The target is an anti-sigma factor antagonist from Clostridia.

Target sequence: MSGELNIKEENLGDSIEVYLDGEVDIYTSQRLKDKLYGIIEKNQLDLRINCRDLSYIDSTGLGIFVGALKKAKQNGKSIYISELKENIKKLFMITGLDKLFIIEE

Starting nanobody, numbered sequentially like the target: EVQLVESGGGLVQPGGSLRLSCTASGMISNIIVLGWYRQAPGNQRELAATIFVNGTILYADSVKGRFTISRDKNTVYLQMNSLKPEDTAVYYCHLVIRDRGGEIYEYWGQGTQVTVSS

Backbone model:
């Protein structure tokens, strides 16, 4: 059985912050997709994804992030990603996603 | 050893089409992305198109609507239509995998020349 993913959302007024805790894989990816896409469609605000407690992400999860970015850009908004663990940050860099998302420490 | 074998490049007139293919072979573990980068003389290598395992596709803005990427297992294709002189470049197959230990590796093909000239 795969890992678990908990998603918390906080409205900061000028942006929505989402906290990812756990793993993004085939068993959790639909929950991630529904949450992110729903937030973006409901709110015309920048999205901030805090990844301090994100321990694993597979190719499906990366694809969901790309899909979310495409939706946000339709309204002129960006996605900020913060506190990536080093192995996941490397994955963003080597796939070129670091040039598309705004990566924060 | 992982190897990427590209084919399909060549010389074509503006407005023409080419289809690139690339097959990854060897000890292929969990694929993250498979795709195409290109490098024109004097420029840095840039993404043209890539595909994630879940089927999500990323295109460079400069090729969107003209190029179509697809994947069949370890083989990736790039259908290039409505080619322009600006598309002249060496096209490189790109593979990123995660091994059993969680380490990320990237691999590049040797490149195939695409030349669009009247």
């Amino acid at each position: 059985m795969s890992g678990e993913l908990n998603i918390k959302e906080e409205n900061l007024g000028d942006s929505i912050e989402v906290y990812l805790d756990g793993e993004v894989d085939i068993y959790t990816s639909q929950r991630l997709k529904d949450k992110l896409y729903g937030i973006i469609e409901k709110n015309q605000l920048d999205l901030r994804i805090n990844c301090r407690d994100l321990s694993y992400i597979d190719s499906t999860g990366l694809g969901i992030f790309v899909g979310a970015l495409k939706k946000a850009k339709q309204n002129g908004k960006s996605i900020y990603i913060s506190e990536l663990k080093e192995n996941i940050k490397k994955l963003f860099m080597i796939t070129g996603l670091d040039k598309l998302f705004i990566i924060e420490e | 050893e992982v190897q990427l074998v590209e084919s399909g490049g060549g010389l074509v007139q503006p407005g023409g089409s080419l289809r690139l293919s690339c097959t990854a072979s060897g000890m292929i573990s969990n694929i993250i992305v498979l795709g195409w980068y290109r490098q024109a003389p004097g420029n840095q290598r840039e993404l043209a198109a890539t595909i994630f395992v879940n089927g999500t596709i990323l295109y460079a803005d400069s090729v969107k609507g003209r190029f179509t990427i697809s994947r069949d297992k370890n083989t990736v294709y790039l259908q290039m239509n409505s080619l322009k002189p600006e598309d002249t470049a060496v096209y490189y197959c790109h593979l990123v995998i995660r091994d059993r230990g969680g380490e990320i590796y990237e691999y590049w093909g040797q490149g195939t020349q695409v030349t669009v000239s009247s």

All structures and binding effects here are computed, and would have to be checked by experiment.

The first mutant combined T56S, I57L, L58F and R98G, and was computed to be highly unfavorable. In the starting nanobody, T56 rested on target G63 and V66, the I57 backbone hydrogen-bonded to target K70, and L58 lay against target L100. Binder R98 packed on target Y56 and hydrogen-bonded to it and to the target's I57 backbone. The mutant had no reliable pose, so the loss could not be traced to one replacement.

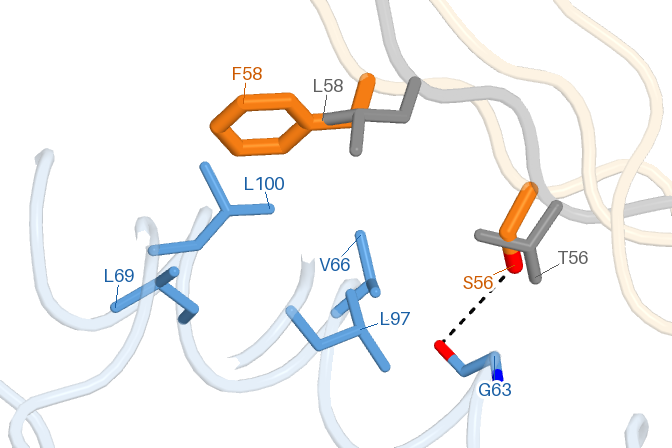
L58F and T56S near target G63, V66, L97 and L100, with old side chains in gray, new ones in orange and target residues in blue. In every panel, a dashed line is a polar contact in that particular model; the discussion ignores those that don't recur across predictions.

R98I alone gave a large predicted loss. Isoleucine still packed on target Y56, but it lacks the guanidinium group that donates arginine's hydrogen bonds. The backbone bonds from binder I32 and V53 to target S59 also disappeared, as did binder F52's contact with target G63. Nonpolar contact was apparently no substitute for the arginine's polar links.

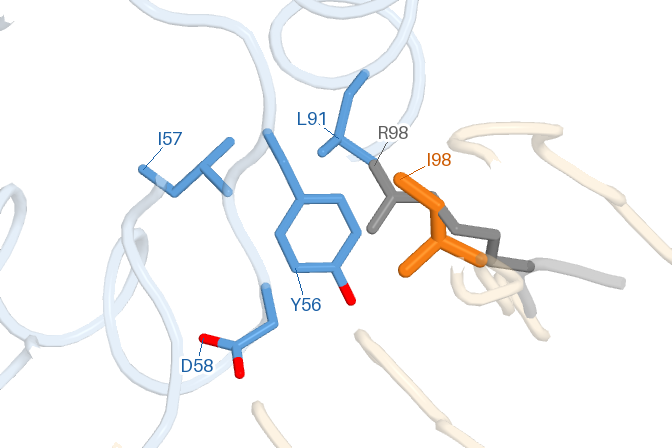
R98I beside target Y56, I57 and D58.

A mutant carrying L58S, E103R, I104W and E106F was predicted to bind far worse. Previously, binder I104 and E106 had packed on target I94, with I104 also contacting target L91 and bonding to K90 through its backbone. Binder E103 had only grazed that lysine. Bulky rings or the loss of L58's nonpolar side chain may have hurt, but the pose was too uncertain to tell.

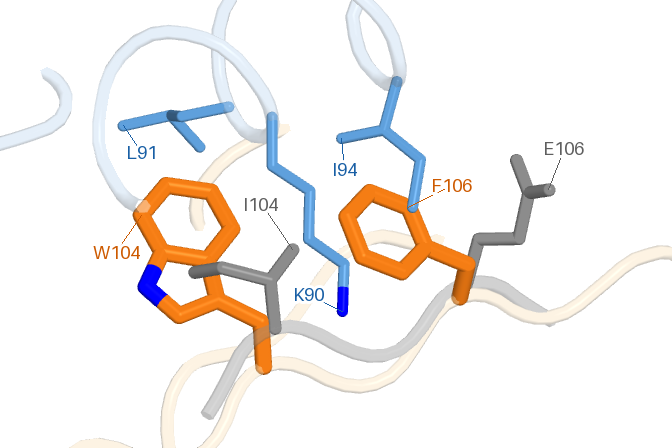
I104W and E106F near target K90, L91 and I94, with the mutant laid onto the earlier design's pose.

E106Q, in CDR3, was predicted to be beneficial and became the running best. Glutamine packed on target I94 just as glutamate had, so the contacts did not explain the gain. A neutral amide may be easier than a carboxylate to place against this hydrophobic residue.

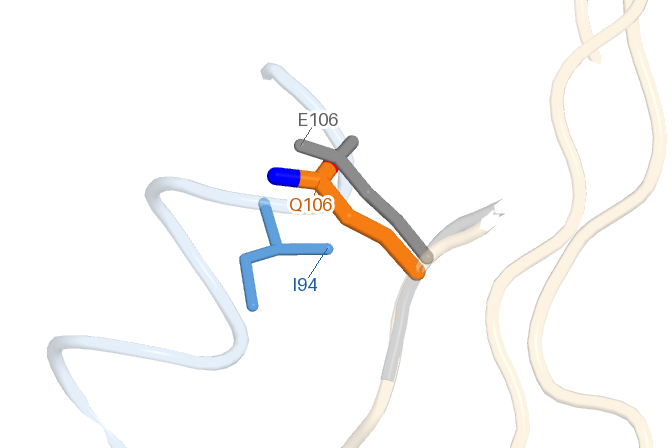
E106Q next to target I94.

Adding I57T in CDR2 brought a predicted gain, and it too was carried forward. The hydrogen bond to target K70 persisted, as expected for one made by the backbone, while binder I32 stopped packing on target S59. Neither observation accounted for the improvement.

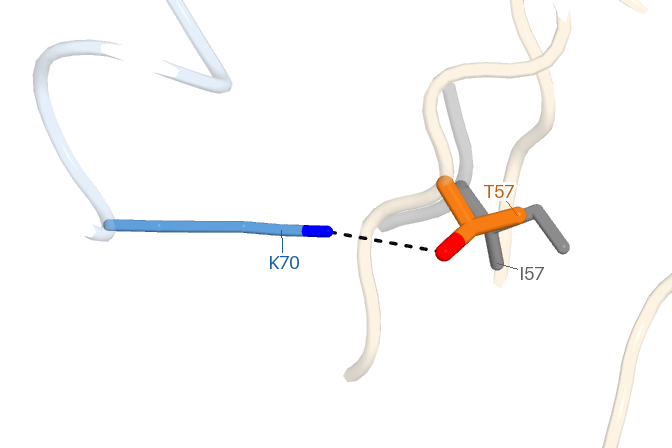
I57T next to target K70.

T56Q was predicted to be neutral. The longer glutamine kept threonine's contacts with target G63 and V66 and reached K70, packing on it and forming a hydrogen bond. An exposed bond of this kind competes with water, which may be why it added nothing. The running best kept T56.

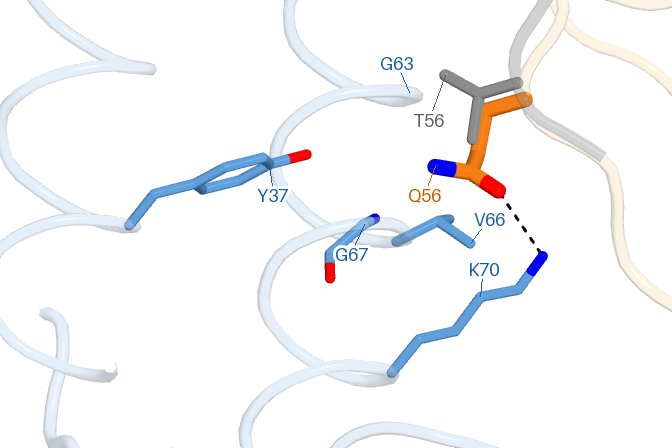
T56Q among target G63, V66 and K70.

Together, I32Y, V53Y, T56I and R98L were computed to be strongly unfavorable, and no dependable pose emerged. Binder I32 and V53 had both bonded to target S59 through their backbones, and tyrosines might have crowded that spot. However, leucine also removed the hydrogen-bonding group of R98, which could have been enough by itself.

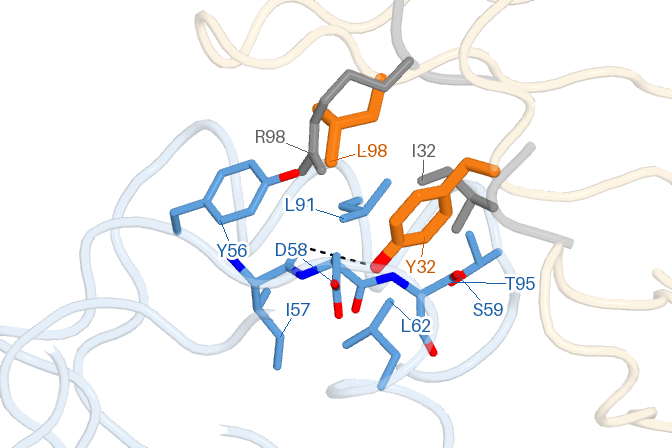
I32Y and R98L near target Y56, I57, S59 and L91.

The combination of F52L, T57A, I97L and Q106P gave a large predicted loss. Binder F52 had spread across target L62, G63, V66 and L97, whereas leucine reached only L62. The backbone bonds to target S59 and binder N54's contact with target T60 went as well. A57 still bonded to target K70, P106 still met target I94, and binder position 97 had no steady contact before or after. The visible damage centered on position 52, though this mutant did not isolate it.

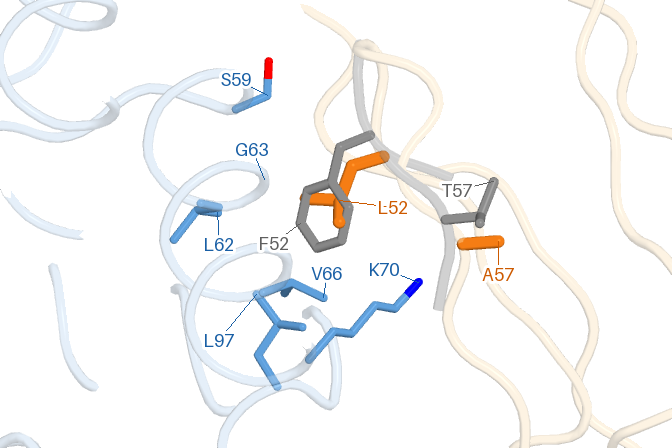
F52L and T57A near target L62, G63, V66, K70 and L97.

R98K was predicted to be highly deleterious. Lysine preserved the positive charge but only brushed target Y56 and I57, without hydrogen bonding. The site therefore seemed to need arginine's reach and flat, multi-donor tip more than charge alone.

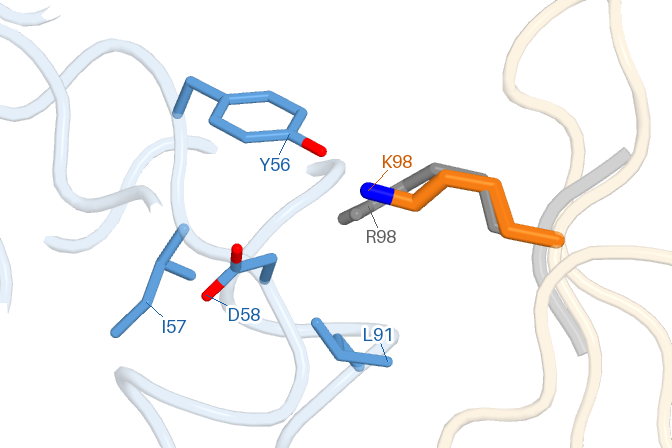
R98K beside target Y56, I57 and D58.

With F52R, V53A, N54Q and T56A, the nanobody was predicted to bind far worse. It adopted a different pose, in which R52 formed a salt bridge with target D14 but lay against the like charge of target R48. Binder positions 53, 54 and 56 lost their steady contacts. A charged residue probably suited the hydrophobic patch under F52 poorly, although the other replacements may have contributed.

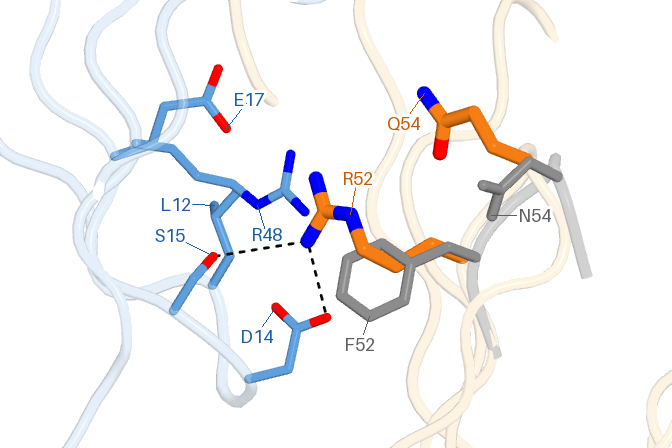
F52R and N54Q near target D14 and R48, with the old binder laid onto the new pose.

R98A was computed to be very unfavorable. Alanine was too short to stay in contact with the target, and the packing that binder I32 regained on target S59 did not compensate. Like isoleucine and lysine, it pointed to arginine's hydrogen bonds as an anchor.

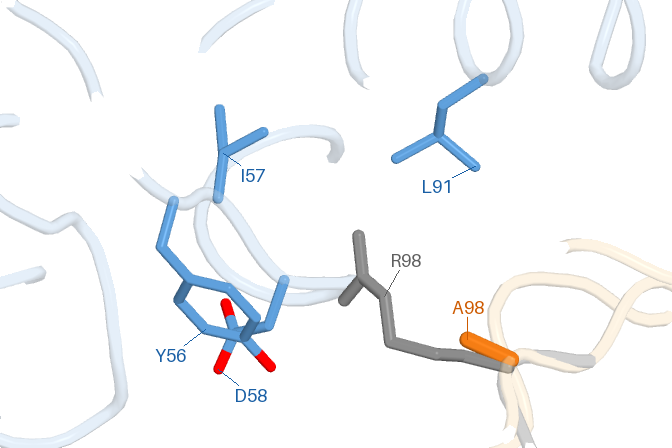
R98A beside target Y56, I57 and D58.

On its own, F52L produced a large predicted loss. Leucine again held target L62 but gave up G63, V66 and L97, and binder I32 and V53 lost their backbone bonds to target S59. Binder L58 picked up target L97, yet with these neighbors the smaller side chain apparently left the patch poorly covered.

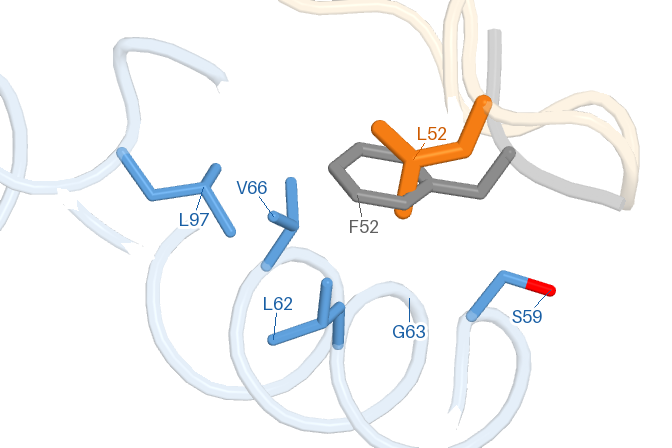
F52L among target L62, G63, V66 and L97.

A mutant with I31P, T57A, H94N and Q106R left predicted binding about the same and was not kept. Binder position 31 still skimmed target S59, and A57 retained the backbone bond to target K70. Binder N94 lost histidine's faint contact with target I94, while R106 packed on that residue and bonded to its backbone. These positions seemed tolerant, though gains and losses could have cancelled.

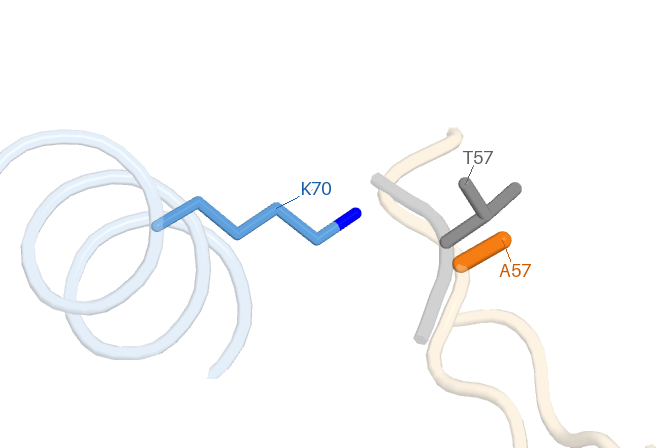
T57A next to target K70.

F52L, N54V, L58I and I104D together were predicted to bind better, and this mutant became the running best. L52 still reached only target L62, but binder I58 covered target L97 along with V66 and L100, and V54 packed on target S59 as well as T60. Binder D104 left target I94 but kept the L91 contact and the backbone bond to K90, whose positive charge may suit an aspartate. Binder H94 gained a bond to the target's I94 backbone, while the backbone bonds to S59 and binder I32's packing on L91 were lost.

Since F52L alone had been so costly in the predictions, its companions evidently compensated. None could be credited individually, and contact with target L97 was unlikely to be the whole answer, because L58 had made it too.

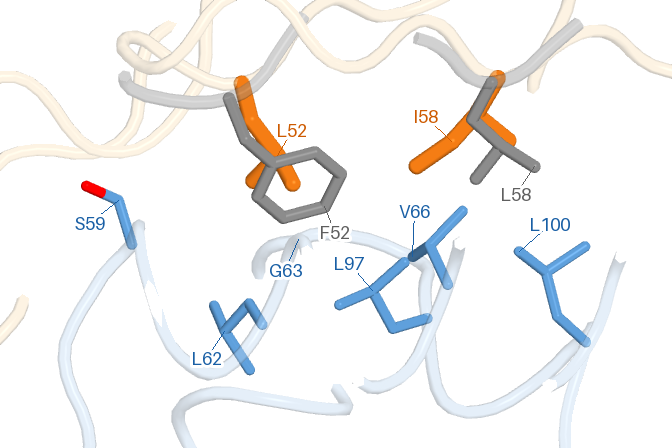
F52L and L58I near target L62, V66, L97 and L100.

V54E, I58S, Y105F and Q106E in combination were predicted to be strongly deleterious. Binder E54 made only glancing contact around target S59 and T60, and S58 did little more than brush target V66 and L100. F105 lost a faint contact with target I94, E106 reversed an earlier predicted gain, and D104's bond to target K90 disappeared. Losing nonpolar packing in CDR2 was a plausible cause, though not an isolated one.

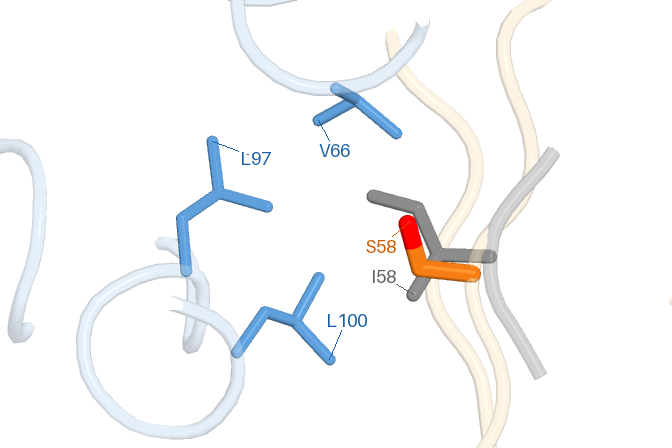
I58S near target V66, L97 and L100.

I32L, in CDR1, was computed to be unfavorable. Isoleucine had lightly touched target S59, L62, L91 and T95, while leucine stayed near only S59 and L91. Its different branching may have fitted less well, but such light contacts offered only a weak explanation.

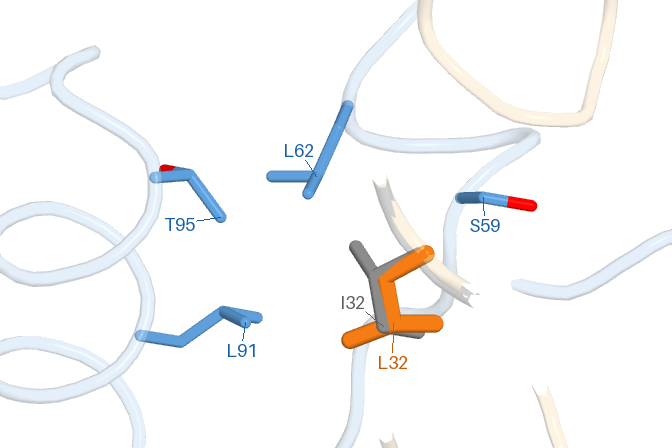
I32L among target S59, L62, L91 and T95.

V33N was predicted to be neutral and was not adopted. Asparagine kept valine's packing on target T95 and added a bond to its backbone, and binder I32 recovered its bond to target S59 and its packing on L91. The cost of stripping water from the amide may have offset these additions.

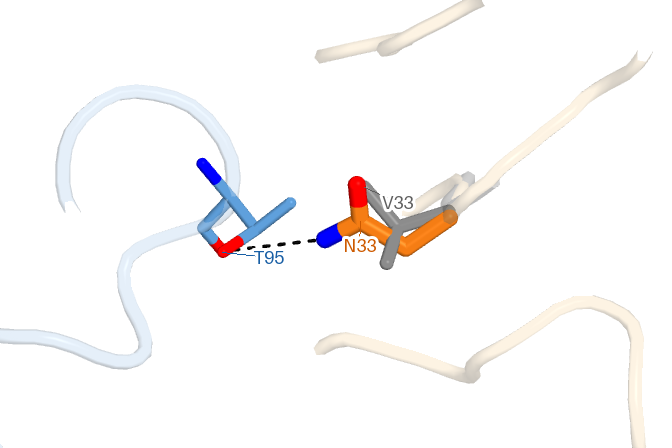
V33N next to target T95.

The best design overall carried F52L, N54V, I57T, L58I, I104D and E106Q. It was predicted to bind far better than the starting nanobody, with a confidently modelled interface.

Final sequence: EVQLVESGGGLVQPGGSLRLSCTASGMISNIIVLGWYRQAPGNQRELAATILVVGTTIYADSVKGRFTISRDKNTVYLQMNSLKPEDTAVYYCHLVIRDRGGEDYQYWGQGTQVTVSS

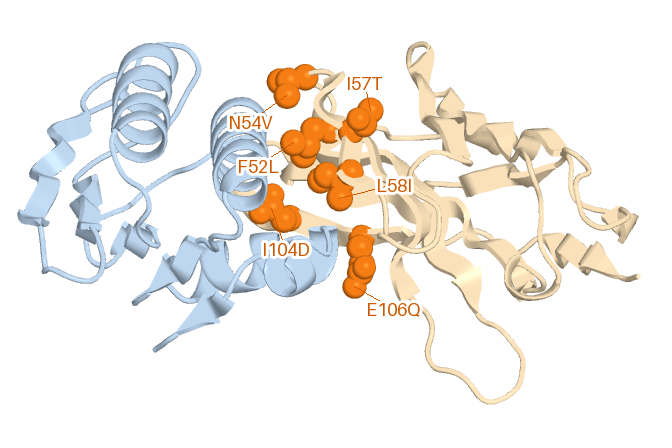
The final complex, with the target in pale blue, the binder in pale orange and side chains that differ from the start as orange spheres.

Against this target, the predictions most clearly favor arginine at binder position 98, hydrogen-bonding to target Y56 and the I57 backbone. They also favor nonpolar CDR2 side chains over the helical patch of target L62, V66, L97 and L100. Phenylalanine served at position 52, while leucine was favored there only alongside V54, I58 and D104. Binder position 57 holds target K70 through its backbone, as position 104 holds K90, and threonine was preferred to isoleucine at 57. Around target L91, I94 and T95, the favored design presents I32, V33, H94, V96 and a neutral Q106.

The predictions argue against replacing R98, even with lysine, and against shrinking F52 alone or swapping I32 for leucine. Charged or small polar residues at binder positions 52, 54 and 58 also look risky, though they were tried only in combinations. Extra hydrogen bonds from positions 33 and 56 brought no predicted benefit.